# Reading a minibinder interface on 3-dehydroquinate dehydratase

The target is 3-dehydroquinate dehydratase, a shikimate pathway enzyme, from an unclassified Oribacterium. The binder is a 63-residue minibinder with two helices.

Target sequence: MKEHQVKIIVPVTGADEETILKEAASISETVADCVEWRFDLAKELYSIDITSKPGESYVDEASANLLKVLKELAGTLEGKKLLFTIRTKCQGGEFPDNPEVYERLVSDAVKSGDIGLVDLEDTVAADSFSRILELAKKNGVITIASYHNFSYTPDVDEIINKFMILRSSGADILKTAFMPVNPKDVAAVLYATAKFKEEDKGQHEMITMSMGDLGRISRVSGAVFGSDYTFATVGETSAPGQMPIEKVLEMMEVL

Starting binder: MKNVSDPEFRREVQNRFKATDEAYRSVREAEENGIDEEDAKYTREDVKAMQQRTRAMIEAREQ

The predicted pose of the binder on its target:
Amino acid sequence: MKEHQVKIIVPVTGADEETILKEAASISETVADCVEWRFDLAKELYSIDITSKPGESYVDEASANLLKVLKELAGTLEGKKLLFTIRTKCQGGEFPDNPEVYERLVSDAVKSGDIGLVDLEDTVAADSFSRILELAKKNGVITIASYHNFSYTPDVDEIINKFMILRSSGADILKTAFMPVNPKDVAAVLYATAKFKEEDKGQHEMITMSMGDLGRISRVSGAVFGSDYTFATVGETSAPGQMPIEKVLEMMEVL
Amino acid sequence: MKNVSDPEFRREVQNRFKATDEAYRSVREAEENGIDEEDAKYTREDVKAMQQRTRAMIEAREQ
């Protein structure tokens, strides 16, 4: 197995604490390098909508649940990196588009001491993004600046432009996901990744993919085209086109 | 240029991307509806110019 060329992230997608911890225990038995906790999918742990305010008791309650489960995940997943992600609805997830509560909860996770990486959506307002980024660096948490387009894939120049924008954010890792309409869209993502990686001289780790079943080749070809991480599953998928970890490993071994 | 505490630069970059994305979506819609280039609000050349200006701003900062 090529453990040092493309790292594997497995998402935890359970809605409640019991399911989350069972998924984590299952993932701990695999060769996954990183476990992503998709807090937005943990619907039993929060009651938040677009009108919620960061100082309200419901948000305090969500934060308390978040922190409790993070500590348990960190204990269960010893030897693996823990990535905390709140995926907002505008970026294809389930968390309401509520910037103030997003910043509160992401910040709470960053300060917890229980995570190694945090996802920061590129669409977050500049001041909020900067505050979270500075907090993550202060707490030794690796930052992933992320952008997701579930509607289409733009041309190569626009994809590279997005890579440049993510790089300019100051985050450690640059992540994009684009939904393909046709095979040329998949090729555009692969080409843009390879071209940017060469021009960047490999200074930034990248997580890039073409989504859906059509884009599955992008999830196993990172060693060639320059994606440093790929997502795989042991249970439910967290994004279109994810495949079981065993299949991803088999395919990457021959590439 | 890797300073993580420059929200003014990031806000400008975000604003430029949003404008370019809106123009790109407008071009796609015009093409899907068969609108002639001379009648479209934005052309592919307009979008490329917007992309190039944003890229140049970022590159200048990184030097």

The site spans the target's helical residues from Ala126 to Lys137 and from Glu158 to Ser169, along with Tyr147 on a strand and loops bearing Asp122 and Tyr152. Every structure here, and every gain, loss or tie, is computed rather than measured.

Each design mutates the best design so far, initially the starting binder, and is compared with it.

## 1. Glu62Trp

Q: Does the Glu62Trp variant retain, exceed or fall short of the starting binder's binding?

A: It is predicted to fall short. Glu62, on the binder's second helix, forms a salt bridge with target Arg167. Tryptophan lies against target Arg167, Ser168 and His204 but carries no charge. The added surface apparently does not repay the lost ion pair.

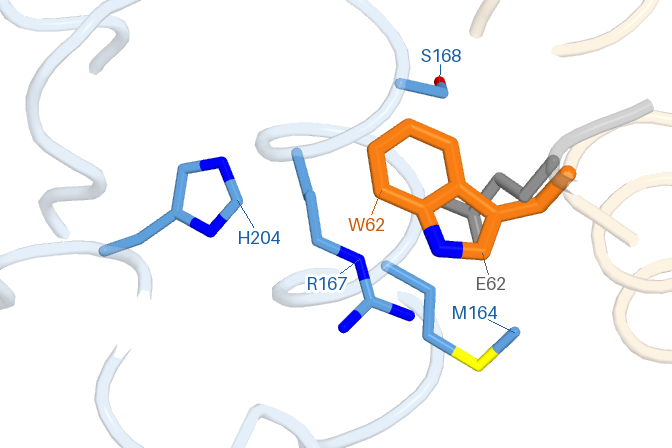
Glu62Trp near target Arg167, Ser168 and His204, with the old side chain gray, the new one orange and target residues blue. Throughout, dashed lines are the polar contacts of just the one model drawn; the discussion ignores those that don't recur across predictions.

## 2. Val13Ser and Glu62Lys

Q: What do Val13Ser and Glu62Lys do to binding?

A: They greatly impair predicted binding. Serine, on the first helix, still touches target Ile165 but offers less nonpolar surface than valine. Lys62 pairs with target Glu199, yet puts a positive charge beside Arg167, glutamate's former partner. Binder Gln14 also loses its hold on target Ala126. Either mutation could be responsible.

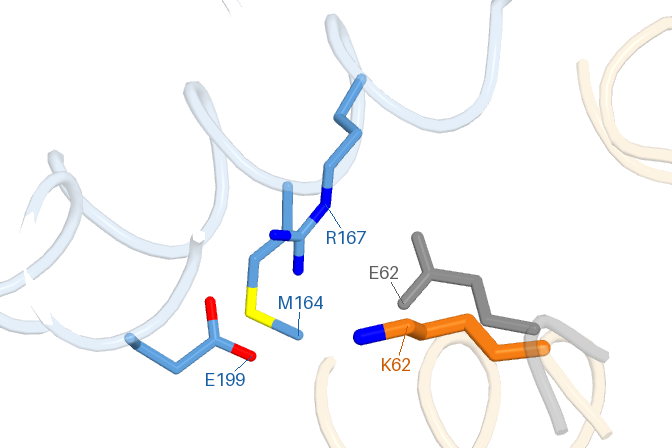
Glu62Lys with target Met164, Arg167 and Glu199.

## 3. Ile58Ser and Glu59Asp

Q: Are Ile58Ser and Glu59Asp likely to improve, impair or maintain binding?

A: They likely impair it severely, and the modelled complex is too uncertain to show new contacts. Beforehand, Ile58 on the second helix covers target Met164, Ile165 and Ser168, while Glu59 rests on Met164. Stripping hydrophobic cover from this patch is a plausible cause, though both replacements are also poorer helix formers.

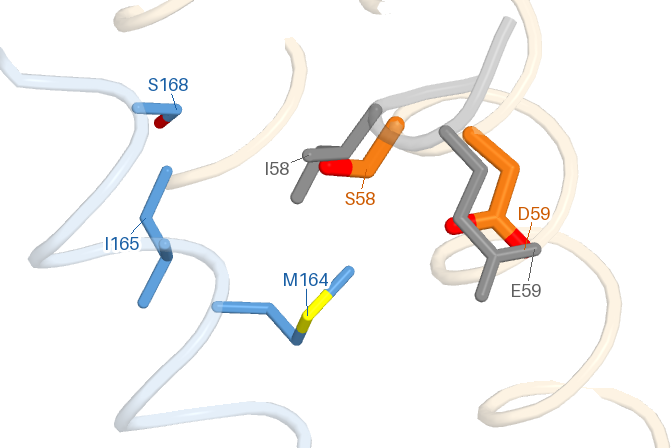
Ile58Ser and Glu59Asp with target Met164, Ile165 and Ser168.

## 4. Arg10Phe and Arg44Lys

Q: How does a variant with Arg10Phe and Arg44Lys compare with the best design so far?

A: Its predicted binding falls short. Arg10, on the first helix, gives target Asp122 a salt bridge and a backbone hydrogen bond while leaning on Ala126 and Phe129. Phenylalanine keeps the packing and adds target Ser169, but forfeits both polar bonds. Arg44, on the second helix, only grazes target Asp155, and lysine finds no lasting partner, so position 10 is the likelier cause.

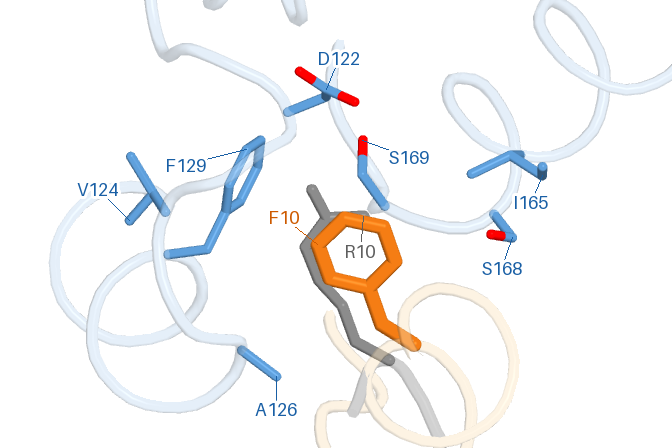
Arg10Phe with target Asp122, Ala126, Phe129 and Ser169.

## 5. Asp21Tyr

Q: What is the effect of Asp21Tyr on binding?

A: It impairs binding in the model. Asp21, midway along the first helix, hydrogen-bonds to target Tyr152, though it sits near the like-charged Glu158. Tyrosine removes that repulsion but merely rests against Tyr152, and binder Arg25 loses contact with the same ring. A compact polar group seems to fit better here.

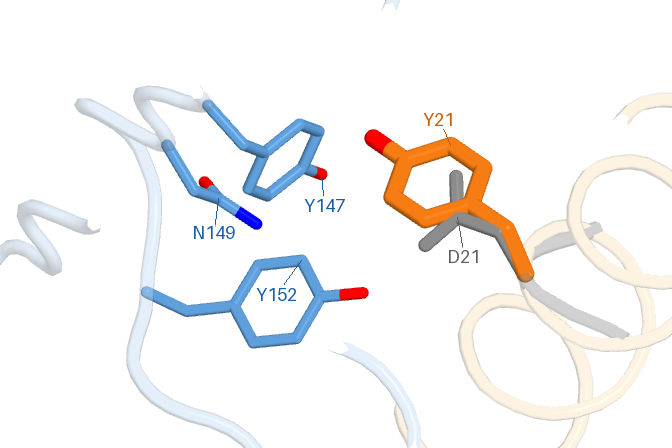
Asp21Tyr with target Tyr147, Asn149 and Tyr152.

## 6. Arg28Trp and Glu59Ile

Q: Should we expect Arg28Trp and Glu59Ile to improve, impair or maintain binding?

A: They are expected to impair it. Trp28, late in the first helix, meets target Tyr152 as arginine does, and Ile59 meets target Met164 as glutamate does. Binder Arg55 even gains contacts. These interactions do not explain the decline, but making both positions more hydrophobic brings no predicted benefit.

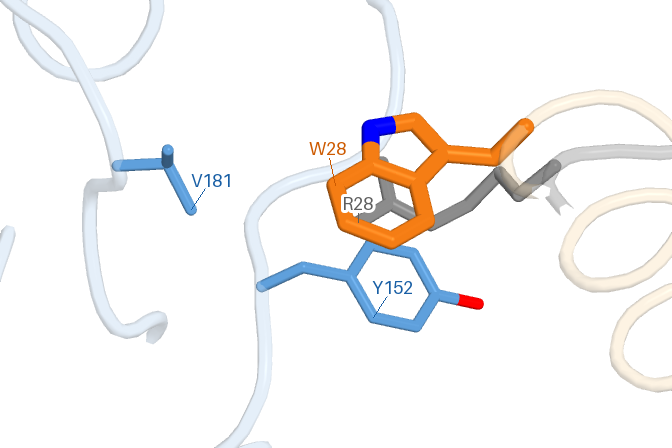
Arg28Trp with target Tyr152 and Val181.

## 7. Arg28Lys

Q: Does Arg28Lys retain, exceed or fall short of the binding we already have?

A: It is predicted to retain it, and the mutation is not kept. Lysine preserves the charge but lets go of target Tyr152. Elsewhere, binder Ser5 and Gln51 gain hydrogen bonds to target Glu134 and Asn161, respectively. Either Arg28's contact matters little or these gains offset its loss.

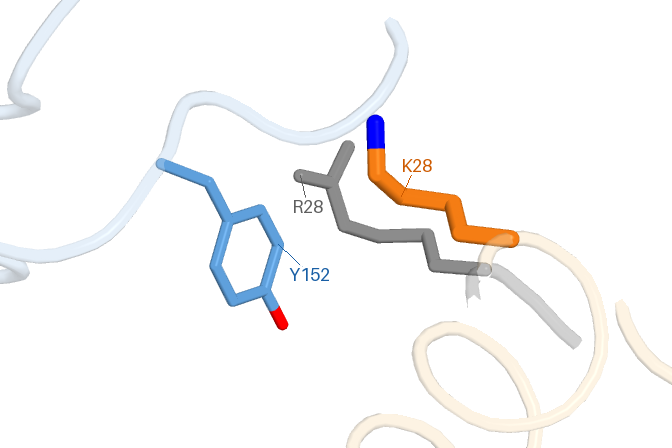
Arg28Lys beside target Tyr152.

## 8. Gln14Met

Q: What does Gln14Met do to binding?

A: It weakens predicted binding. From the first helix, Gln14 hydrogen-bonds to the backbone of target Asp122, Val124 and Ala126. Methionine is similar in size but only nestles against Asp122. Exposed backbone needs donors and acceptors, which an amide supplies and a thioether largely cannot, so the missing bonds probably explain the loss.

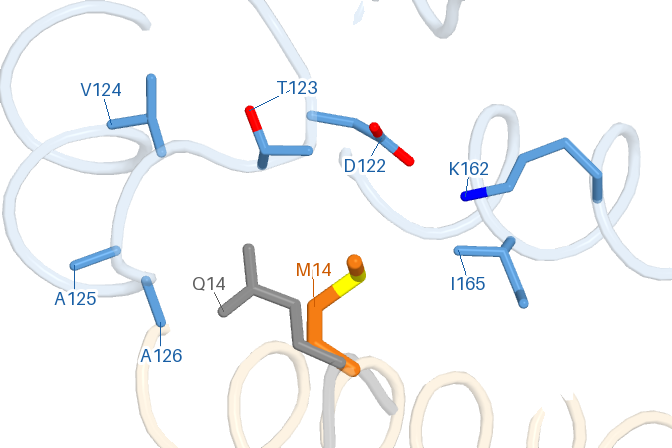
Gln14Met with target Asp122, Val124 and Ala126.

## 9. Glu59Arg

Q: Is Glu59Arg likely to improve, impair or maintain binding?

A: It likely maintains predicted binding, so Glu59 stays. Both side chains lie against target Met164. Their shared feature is a flexible run of methylene groups, which suggests that this stem matters more than the charge at its tip.

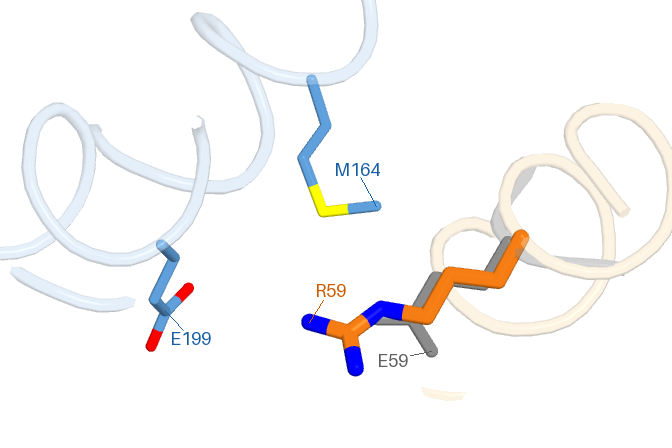
Glu59Arg with target Met164 and Glu199.

## 10. Val13Trp

Q: Where does Val13Trp stand against the best design so far?

A: It falls far short in predicted binding. Tryptophan still touches target Ile165, as valine does. Despite some new contacts, however, hydrogen bonds vanish between binder Gln14 and target Ala126, binder Tyr24 and target Asp155, and binder Gln51 and target Glu158. Such scattered losses suggest that the large ring shifts the whole binder.

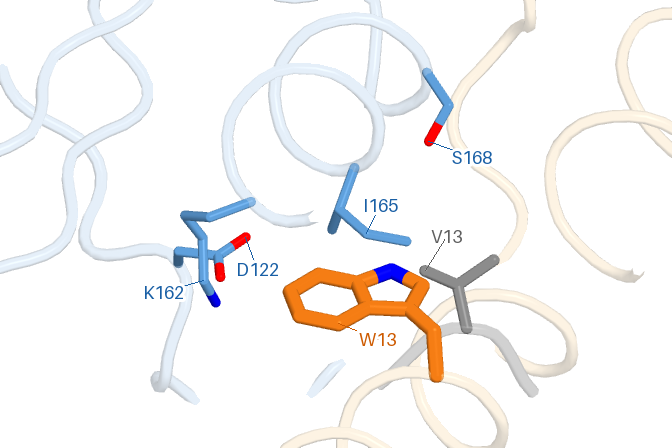
Val13Trp with target Asp122, Lys162, Ile165 and Ser168.

## 11. Val4Ile and Arg10Trp

Q: How do Val4Ile and Arg10Trp affect binding?

A: Together they impair computed binding. Val4, in the binder's opening loop, sits on target Leu133 and Lys137, whereas isoleucine only brushes Ser169 and Gly170. Trp10 spreads over target Ala126, Phe129, Ile165, Ser168 and Ser169, but gives up arginine's bonds to Asp122. Both positions lose something, so neither can be singled out.

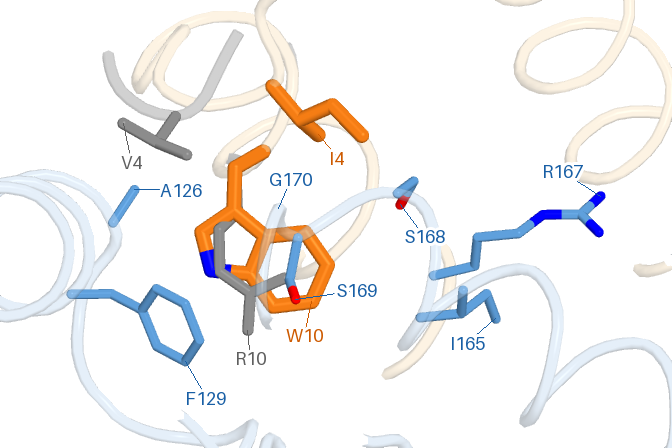
Arg10Trp and Val4Ile with target Ala126, Phe129, Ile165, Ser169 and Gly170.

## 12. Lys2Leu

Q: Would you expect Lys2Leu to improve, impair or maintain binding?

A: It is expected to maintain it, and is not adopted. Near the binder's N-terminus, lysine skims target Gln203 and His204, while leucine settles on Ser168. One contact from a presumably mobile tail seems worth little.

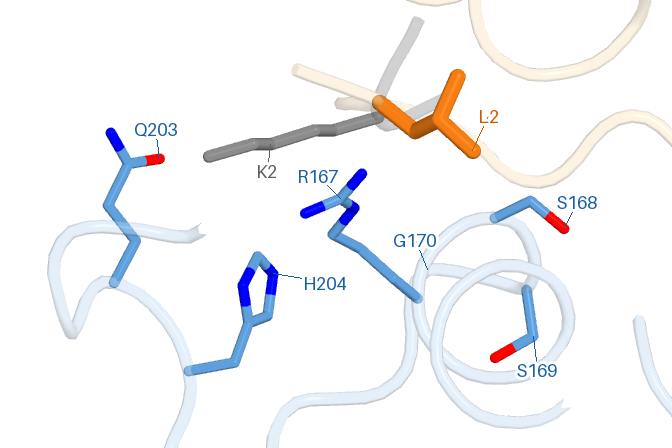
Lys2Leu with target Ser168, Gln203 and His204.

## 13. Ser5Pro and Thr54Ile

Q: Does a variant with Ser5Pro and Thr54Ile retain, exceed or fall short of the binding so far?

A: It is predicted to exceed it, and both mutations are carried forward. Ser5, in the opening loop, hardly reaches target Glu134, while proline fits against Ser169 and Gly170 and may stiffen the loop. Thr54, on the second helix, just grazes target Asn161, while isoleucine reaches Ile165, a natural nonpolar partner. Two marginal contacts become firmer, and we cannot divide the credit.

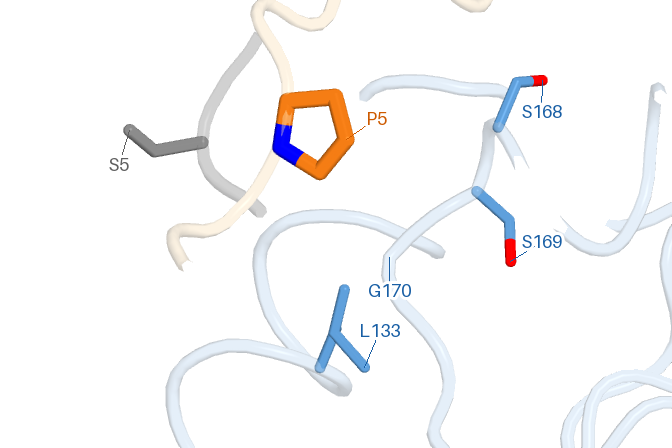
Ser5Pro with target Leu133, Ser169 and Gly170, the old binder laid onto the new pose.

## 14. Arg10Trp and Gln51Thr

Q: What do Arg10Trp and Gln51Thr do to binding?

A: They leave predicted binding about unchanged, and neither is kept. Trp10 again trades the bonds to target Asp122 for packing that includes Ile165. On the second helix, Thr51 touches target Asn161 but lacks glutamine's hydrogen bond to Glu158. Meanwhile, binder Arg44 gains a salt bridge to target Asp155. Gains and losses may be cancelling.

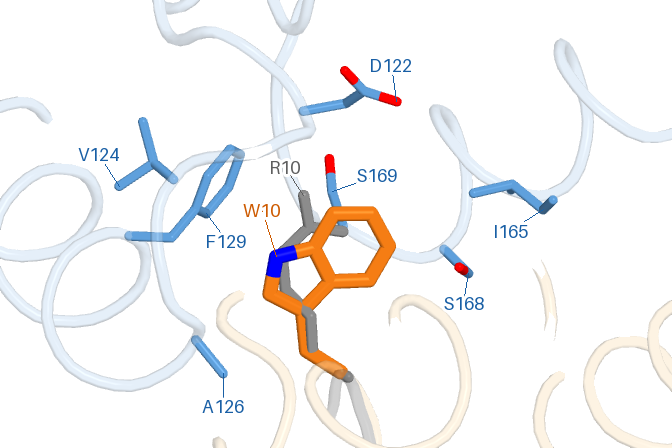
Arg10Trp with target Asp122, Ala126, Phe129, Ile165 and Ser169.

## 15. Arg10Lys and Asp21Gln

Q: Are Arg10Lys and Asp21Gln likely to improve, impair or maintain binding?

A: They likely maintain it in the model, and the best design so far stands. Lys10 reproduces both of arginine's bonds to target Asp122. Gln21 hydrogen-bonds to target Tyr147 instead of Tyr152 and removes the negative charge near Glu158. Each replacement preserves a polar role, which may explain the tie.

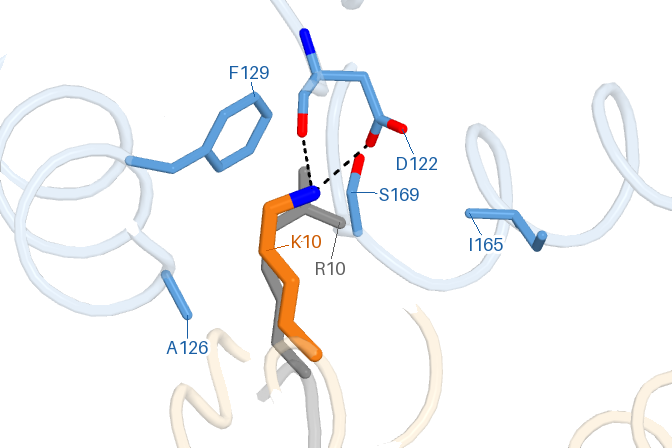
Arg10Lys with target Asp122, Ala126 and Phe129.

## 16. Gln51Ser

Q: How does Gln51Ser compare with the best design so far?

A: It exceeds it in predicted binding and is carried forward. Serine keeps the hydrogen bond to target Glu158, though glutamine's packing there and the backbone bond to Asn161 go. Binder Arg44 now pairs with target Asp155, binder Tyr24 reaches Glu158, and binder Asp21 no longer sits close to that like charge.

A shorter side chain may let the binder settle more favorably. Threonine in design 14 comes with the same shifts, but lacks the Glu158 bond and is accompanied by Arg10Trp.

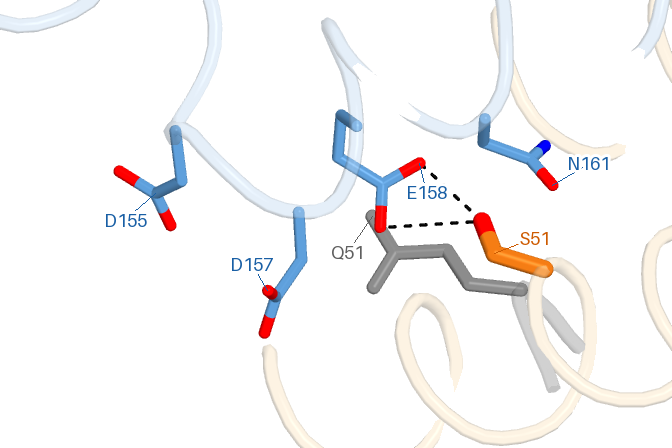
Gln51Ser with target Asp155, Asp157, Glu158 and Asn161.

## 17. Met1Gln and Tyr24Leu

Q: What effect do Met1Gln and Tyr24Leu have on binding?

A: Predicted binding stays about the same, and neither is adopted. The binder's first residue has no stable target contact either way. Tyr24, on the first helix, touches target Tyr152, Pro154 and Glu158 and hydrogen-bonds to the Asp155 backbone. Leucine keeps only Tyr152. The contacts do not reveal why this costs so little.

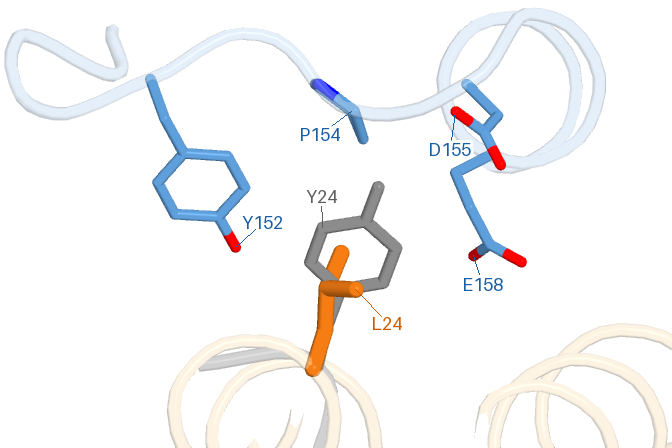
Tyr24Leu with target Tyr152, Pro154, Asp155 and Glu158.

## 18. Val13Ile and Phe17Ile

Q: Should Val13Ile and Phe17Ile improve, impair or maintain binding?

A: They are predicted to impair it greatly. Ile13 keeps valine's contact with target Ile165. One helical turn along, Phe17 spans target Tyr147, Lys162 and Ile165, but isoleucine reaches only Ile165. Binder Asp21 and Arg25 also lose target Tyr152. The missing ring is a plausible cause, yet every variant changing Val13 fares badly, so either mutation may contribute.

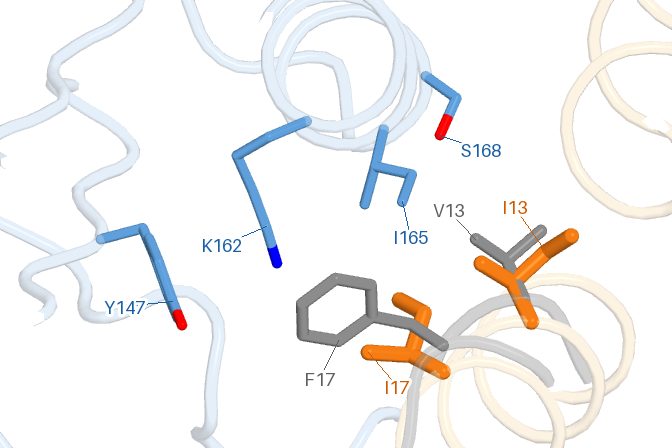
Phe17Ile and Val13Ile with target Tyr147, Lys162 and Ile165.

## What the target wants

The best design overall is design 16, carrying Ser5Pro, Gln51Ser and Thr54Ile. Its interface is confidently modelled, and its predicted binding is far better than the starting binder's.

Final binder: MKNVPDPEFRREVQNRFKATDEAYRSVREAEENGIDEEDAKYTREDVKAMSQRIRAMIEAREQ

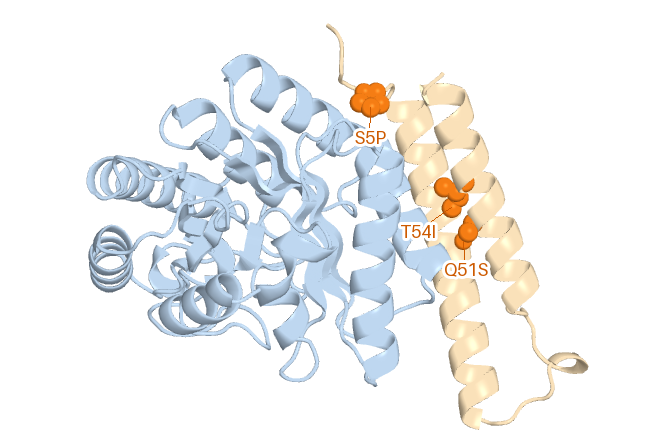
The final complex, with the target pale blue, the binder pale orange and side chains that differ from the start as orange spheres.

The predictions favor closely fitted nonpolar side chains around target Met164 and Ile165: valine at binder position 13, phenylalanine at 17, and isoleucine at 54 and 58. Proline at 5, against target Ser169 and Gly170, belongs in this recipe too, although its support, like Ile54's, comes from a paired change.

Around that core, they favor specific polar partners. Binder position 14 suits an amide facing the target's backbone, 62 an acid facing target Arg167, and 51 a small hydroxyl facing target Glu158. Position 10 suits arginine or lysine facing target Asp122, though tryptophan is tolerated alongside Gln51Thr. Position 21 suits a modest polar group that can bond to a target tyrosine.

There is some latitude at binder positions 1, 2, 24, 28 and 59. The predictions argue against bulk at 13, against shrinking 17 or 58 as tried in paired mutations, and against giving up the polar bonds at 14, 21 or 62 for a larger or more hydrophobic side chain.